# Side-chain substitutions in a minibinder against PduB

The target was the BMC circularly permuted domain of PduB, a bacterial microcompartment shell protein from Salmonella typhimurium.

Target sequence: EFVGTAIGDTLGLVIANVDTALLDAMKLEKRYRSIGILGARTGAGPHIMAADEAVKATNTEVVSIELPRDTKGGAGHGSLIILGGNDVSDVKRGIEVALKELDRTF

Starting binder sequence: DDAEFRAFLERLARESLEEAKKHGLSDLDTRRLGLAMFFIRVISMGIISRNSIEAMREFAREADVEFYAQN

This is the structural model for those sequences.
């Protein structure tokens, strides 16, 4: 049933050439020139697996993970994973890998 | 109702942009921060939908940011 994702379950952003001021405003470490934000309304496991595949396949790192806080008795809130890299192409590829892994899993 | 939800999304996007303006960034970086905040809020609130995706896609165009959504 949940094998295929519902419309809009998985989203990504890729922001190239981030200034340190922008990284500061987002409260992120100031050592990346590009970031990608992956968001999905799925469980933490698939999200972590997708992020793991992304960083294994590309020259990126997981910068931040925000997993659903409480899934008891209610629909899960979305999970957020931020990837960082020096080259926007690495980050774009990382996001694409992660989205493909989430699509394949669901 | 659908119209109320779209109005809510427009307000949320506007509020995100207004908050971003407080950081003294360039116009482009302000739009990028605003988009990131809007994106994070939509995800955290669990309101991913066709309407919110459309709103984010338009916002991303204005911020010169690549946006990805699975259908």
């Amino acid at each position: 049933e949940f094998v295929g994702t519902a419309i809009g379950d998985t989203l990504g952003l890729v922001i190239a050439n981030v200034d340190t001021a922008l990284l500061d405003a987002m409260k992120l470490e100031k050592r990346y020139r590009s970031i990608g934000i992956l968001g999905a309304r799925t469980g933490a496991g698939p999200h972590i697996m997708a992020a793991d595949e992304a960083v294994k396949a590309t020259n990126t790192e997981v910068v931040s993970i925000e997993l659903p806080r409480d899934t008891k008795g209610g629909a899960g809130h979305g999970s957020l994973i931020i990837l960082g890299g020096n080259d926007v192409s690495d980050v774009k590829r990382g996001i694409e890998v992660a989205l493909k892994e989430l699509d394949r899993t669901f | 109702d659908d119209a109320e939800f779209r109005a809510f999304l427009e307000r949320l996007a506007r509020e995100s942009l207004e908050e971003a303006k407080k950081h003294g960034l360039s116009d482009l970086d302000t739009r990028r921060l605003g988009l990131a905040m809007f994106f994070i809020r939509v995800i955290s609130m669990g309101i991913i939908s066709r309407n919110s995706i459309e709103a984010m896609r338009e916002f991303a165009r204005e911020a010169d940011v690549e946006f990805y959504a699975q259908n």

All structures and outcomes here were computed rather than measured, and real binding may differ.

## 1. Gln70Asn

For the binder carrying Gln70Asn, predicted association was probably disfavored relative to the starting design, which remained the running best. The shorter loop residue kept its hydrogen bonds to the backbone of target Thr10 and Leu99 and added another to Thr10, but no longer reached Asp103.

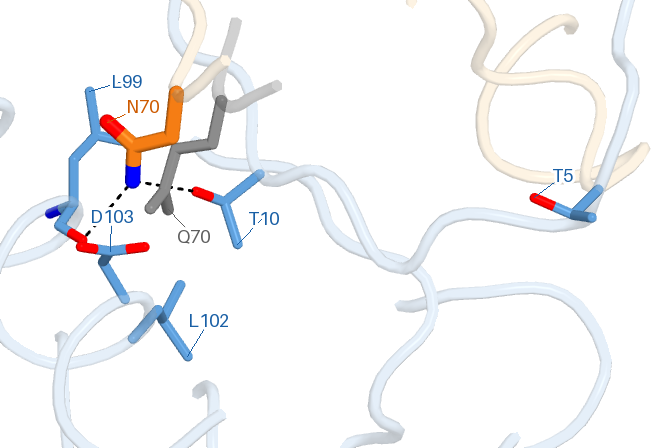
Gln70Asn near target Thr10, Leu99 and Asp103, with the old side chain gray, the new one orange and target residues blue. Only one of the repeated predictions is pictured each time, with dashes for its possible hydrogen bonds; a bond that most other predictions lack is treated as absent in the text.

## 2. Ile53Val

Swapped into the running best, Ile53Val probably impaired predicted binding. Isoleucine in helix 3 had rested against target Leu11, whereas valine, one carbon smaller, only grazed it, suggesting a loss of hydrophobic packing.

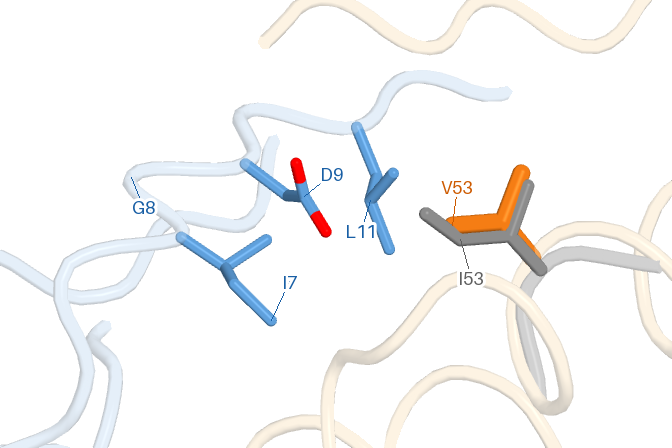
Ile53Val beside target Asp9 and Leu11.

## 3. His23Val, Arg32Lys and Gln70Asn

With His23Val, Arg32Lys and Gln70Asn, the binder was predicted to be far looser than the running best. Val23 in helix 1 scarcely reached target Ala25, Lys32 in helix 2 kept arginine's partners, and Asn70 shifted from target Leu99 and Asp103 toward Thr5. Binder Phe39 and Ile43 also lost some packing. No single substitution could be blamed.

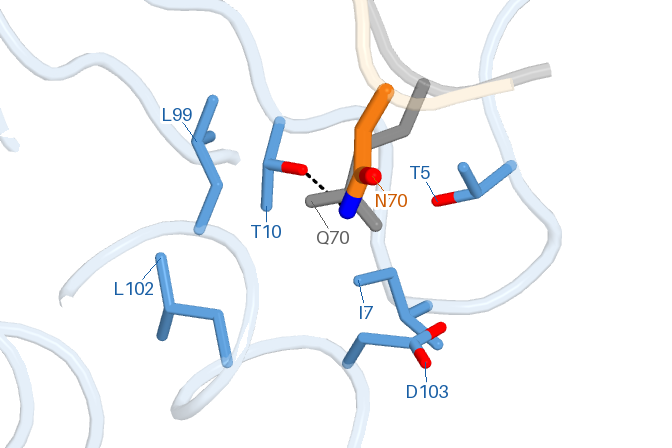
Gln70Asn among target Thr5, Thr10, Leu99 and Asp103.

## 4. Phe39Ala

The Phe39Ala variant showed essentially unchanged binding in the prediction and was not kept. From helix 2, the ring had covered target Leu11, Gly12, Leu13, Ile37, Gly39 and Leu80; alanine met only Leu13. Binder Ile40 and Ile43 gained contact with target Ile37 and Leu38, respectively, perhaps compensating.

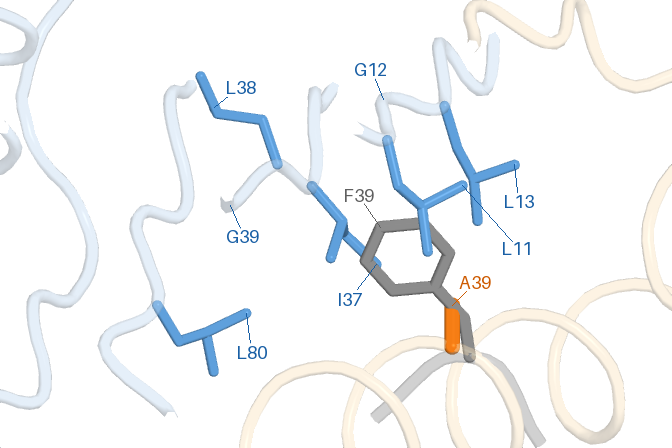
Phe39Ala over target Leu11, Leu13, Ile37 and Leu80.

## 5. Arg32Lys

Arg32Lys alone gave what was probably a worse binder in the model. Like arginine, lysine lay against target Ile15 and Leu22 and hydrogen-bonded to the Ala16 backbone, so its own contacts did not explain the decline.

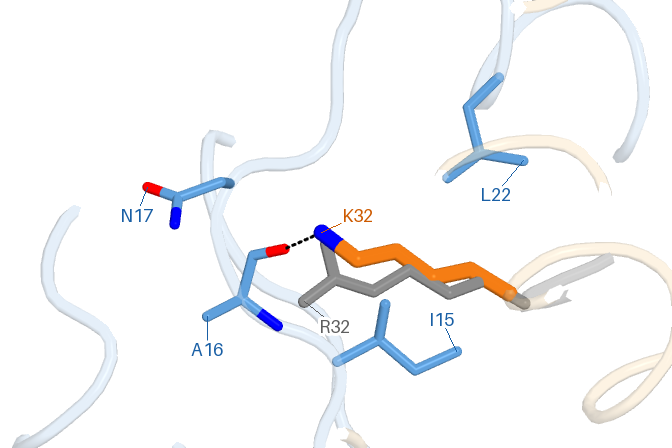
Arg32Lys beside target Ile15, Ala16 and Leu22.

## 6. Ser44Ala

Carrying Ser44Ala, the binder improved in predicted binding and became the running best. Serine in helix 2 had only brushed target His77 and Leu80. Alanine settled against target Pro68 and made a main-chain hydrogen bond with His77. Exchanging a hydroxyl that is costly to bury for a helix-favoring residue plausibly helped.

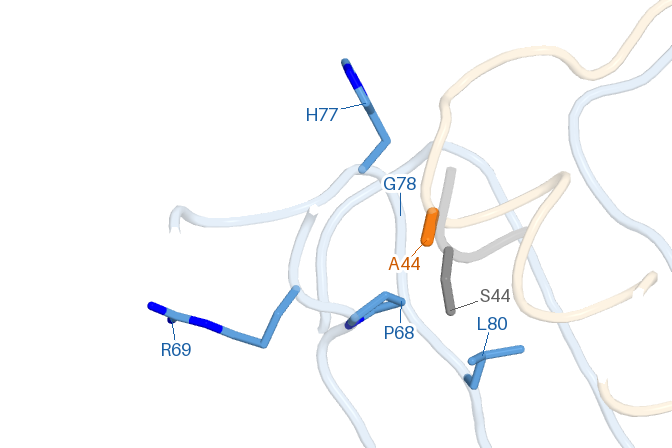
Ser44Ala near target Pro68, His77 and Leu80.

## 7. Ala44Gly

For the binder carrying Ala44Gly, modelled association was on par with the running best, and alanine stayed. Glycine kept the backbone bond to target His77 but lost Pro68, suggesting that the methyl contact was dispensable.

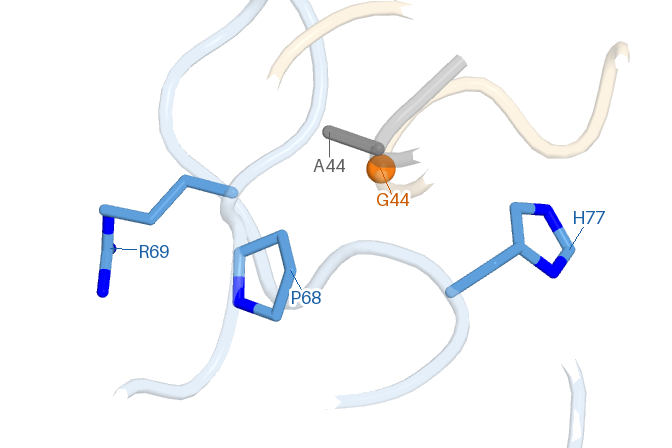
Ala44Gly beside target Pro68 and His77.

## 8. Asn71Tyr

Introduced into the running best, Asn71Tyr slightly weakened predicted binding. The terminal asparagine had hardly engaged the target, whereas tyrosine lay against target Val3 and Ile7. Lost packing of binder Ile43 with target Leu11, and of binder Glu66 with target Lys92, may have outweighed that gain.

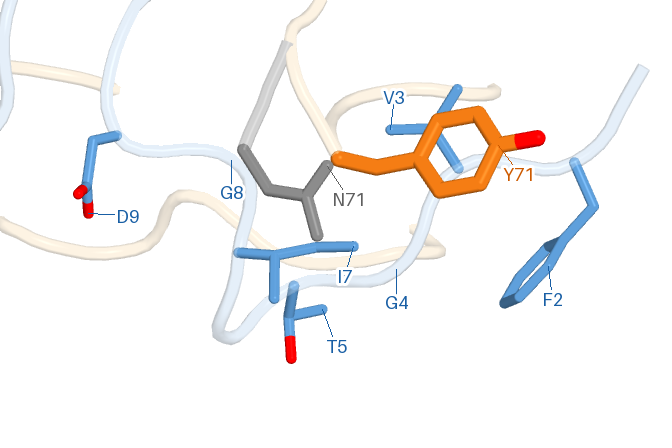
Asn71Tyr near target Val3 and Ile7.

## 9. Phe5Glu, Ser49Thr and Gln70Asn

With Phe5Glu, Ser49Thr and Gln70Asn, expected affinity matched the running best, and none was kept. Glu5 in helix 1 reached target Phe2, and Thr49 in a loop met target Thr5 and Ile7; neither position had held a steady contact before. Asn70 again lost target Asp103. Gains and losses may have cancelled.

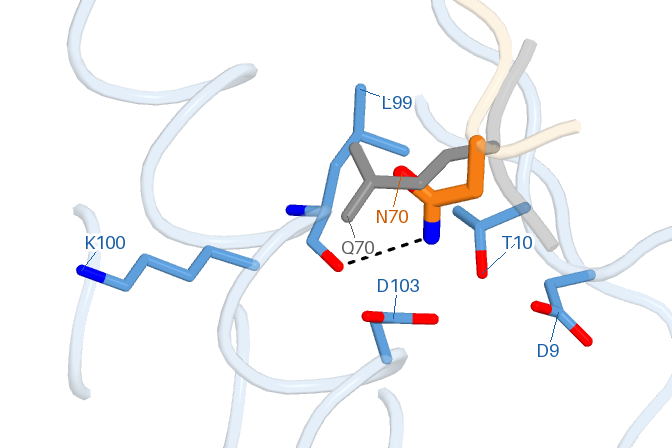
Gln70Asn near target Thr10, Leu99 and Asp103.

## 10. Glu66Tyr

The Glu66Tyr variant showed slightly improved predicted binding and became the running best. This strand position kept its backbone pairing with target Val14. Tyrosine gave up the salt bridge to target Lys92 but lay against both Lys92 and Val14, so added nonpolar contact apparently made up for the charge pair.

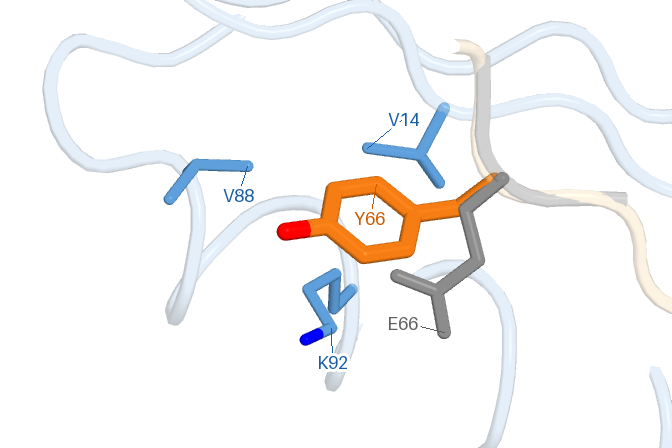
Glu66Tyr beside target Val14 and Lys92.

## 11. Phe39Val

Phe39Val gave a worse binder in the prediction. Valine only skimmed target Leu11, Leu13 and Ile37, and binder Ala44 lost its bond to target His77. Since alanine had been tolerated, smaller size alone was no explanation. Valine's β-branching may have suited this helical site poorly, although the running best had also changed.

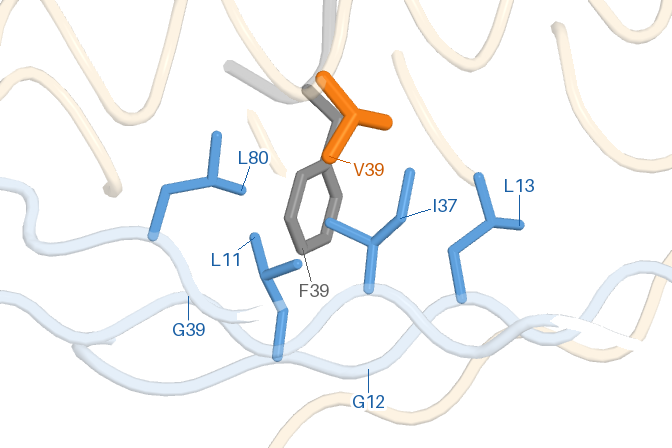
Phe39Val over target Leu11, Leu13 and Ile37.

## 12. Phe5Glu, Ala36Ile and Ser49Thr

Carrying Phe5Glu, Ala36Ile and Ser49Thr, the binder improved in computed binding, and all three entered the running best. Where alanine in helix 2 had made only glancing contact, Ile36 nestled against target Ile15, Met26 and Ile37. Position 5 touched target Phe2 before and after, and Thr49 merely grazed target Thr5. Filling the hydrophobic patch was a plausible cause, but Ala36Ile was never tested alone.

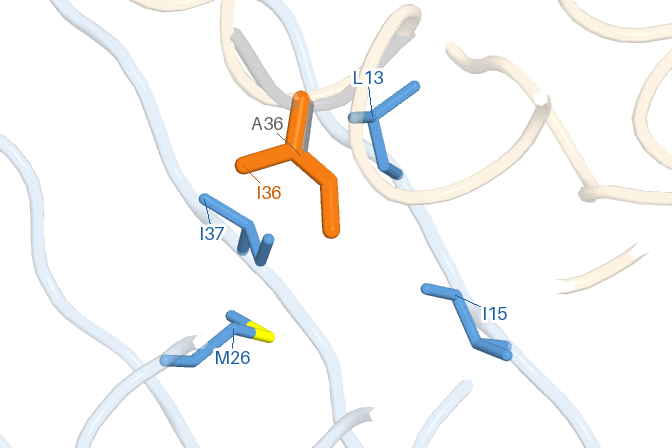
Ala36Ile among target Leu13, Ile15, Met26 and Ile37.

## 13. Tyr66Glu

For the binder carrying Tyr66Glu, predicted association was level with the running best, which kept tyrosine. Glutamate regained the salt bridge to target Lys92 and lost side-chain contact with Val14, suggesting that the two arrangements were nearly equivalent.

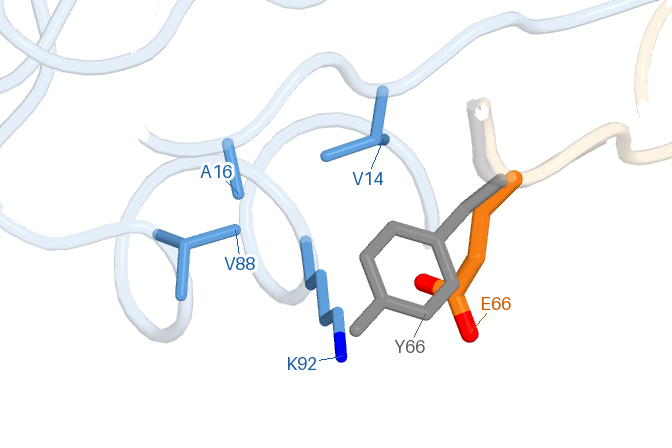
Tyr66Glu beside target Val14 and Lys92.

## 14. Arg32Trp

Placed in the running best, Arg32Trp severely impaired predicted binding. Arginine had lain along target Ile15 and Leu22, but the variant could not be positioned reliably, leaving no contacts to interpret. A rigid indole may not fit where a flexible, charged chain did.

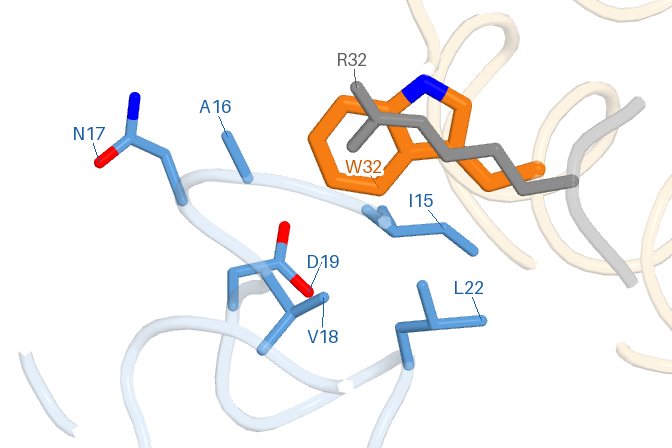
Arg32Trp near target Ile15, Asp19 and Leu22.

## 15. Arg50Glu

With Arg50Glu, the binder was expected to hold about as tightly as the running best, which kept arginine. Neither side chain made lasting target contact from helix 3, which probably explained the indifference to charge reversal.

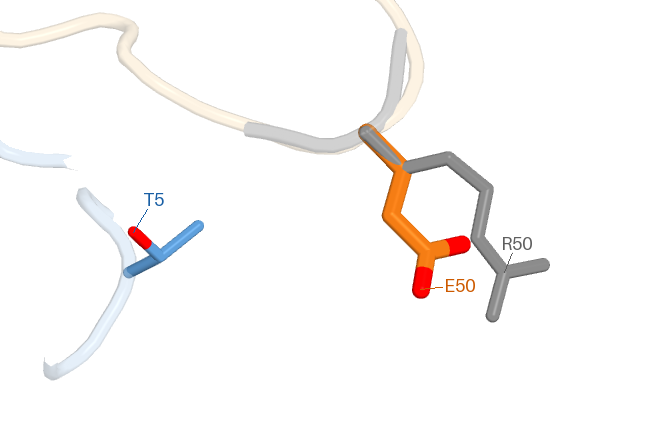
Arg50Glu with target Thr5.

## 16. Gln70Ala

The Gln70Ala variant showed little change in modelled binding and was set aside. Glutamine by now only leaned on target Leu99. Alanine lost that contact but formed a main-chain hydrogen bond with target Thr10, which requires no particular side chain.

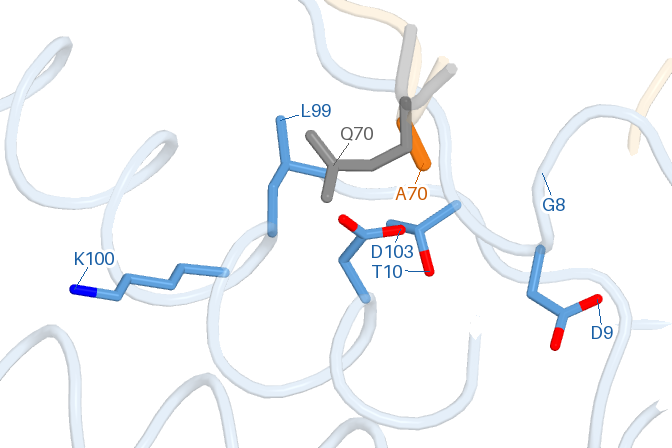
Gln70Ala near target Thr10 and Leu99.

## 17. Gln70Asn

Gln70Asn brought no appreciable change in predicted binding, and glutamine stayed. Asparagine replaced packing against target Leu99 with hydrogen bonds to Thr10 and the Leu99 backbone. Unlike in trial 1, there was no contact with target Asp103 to lose, possibly explaining the milder outcome.

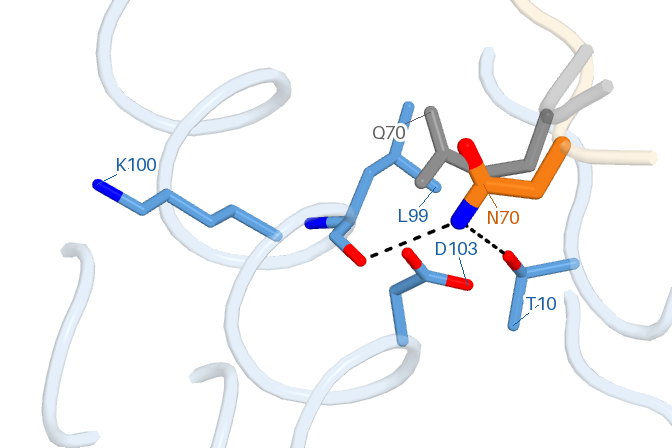
Gln70Asn beside target Thr10, Leu99 and Asp103.

## 18. Ala44Gln

Carrying Ala44Gln, the binder was about equal to the running best in predicted binding, and alanine was retained. Glutamine exchanged target Pro68 for contact with Phe2 and a backbone hydrogen bond to Arg41. Together with the glycine result, this suggested that removing serine had mattered more than adding alanine.

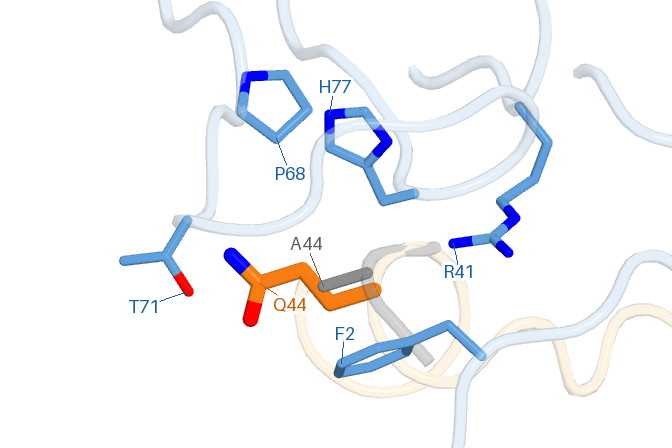
Ala44Gln among target Phe2, Arg41 and Pro68.

## 19. Glu5Phe, Arg32Trp and Ile43Asn

For the binder carrying Glu5Phe, Arg32Trp and Ile43Asn, predicted association was strongly disfavored relative to the running best. Glu5 had touched target Phe2, and Ile43 in helix 2 had covered target Leu11 and Gly39, but the variant yielded no trustworthy complex. A polar amide might suit that nonpolar surface badly, yet Arg32Trp alone had caused a similar collapse, so the other substitutions could not be judged.

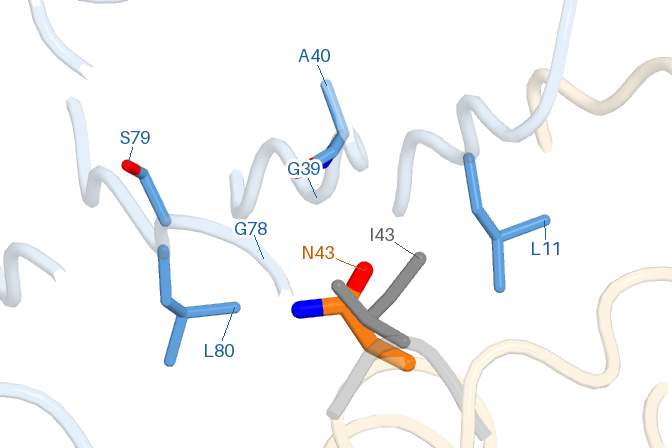
Ile43Asn near target Leu11, Gly39 and Leu80.

## The overall best and what the predictions favored

The overall best came from trial 12 and carried Phe5Glu, Ala36Ile, Ser44Ala, Ser49Thr and Glu66Tyr. It was predicted to bind far better than the start, through a confidently modelled interface.

Final binder sequence: DDAEERAFLERLARESLEEAKKHGLSDLDTRRLGLIMFFIRVIAMGIITRNSIEAMREFAREADVYFYAQN

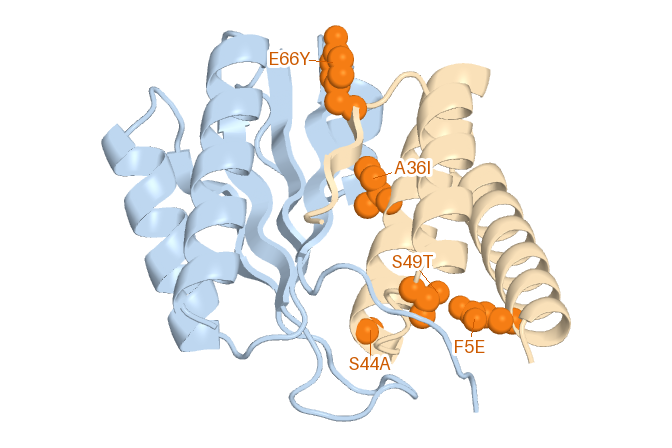
The final complex, with the target pale blue, the binder pale orange and side chains that differ from the start as orange spheres.

The predictions favored a nonpolar face on binder helix 2, including Ile36, Phe39, Ile40 and Ile43, laid over target Leu11, Leu13, Ile15, Met26, Ile37 and Leu80. Beside it, binder Tyr66 and Tyr68 paired through their backbones with target Val14 and Gly12, while their rings reached the target helix bearing Lys92, Ile95 and Leu99.

Within the binder, the preferred choices were a long, flexible arginine at 32, probably the full reach of isoleucine at 53, and isoleucine at 36, at least alongside Glu5 and Thr49. Position 39 accepted phenylalanine or alanine, 44 accepted alanine, glycine or glutamine, and 66 accepted tyrosine or glutamate. Positions 50 and 70 were permissive in the final design. The predictions argued most strongly against tryptophan at 32, plainly against valine at 39 and serine at 44, tentatively against lysine at 32 and valine at 53, and slightly against tyrosine at 71.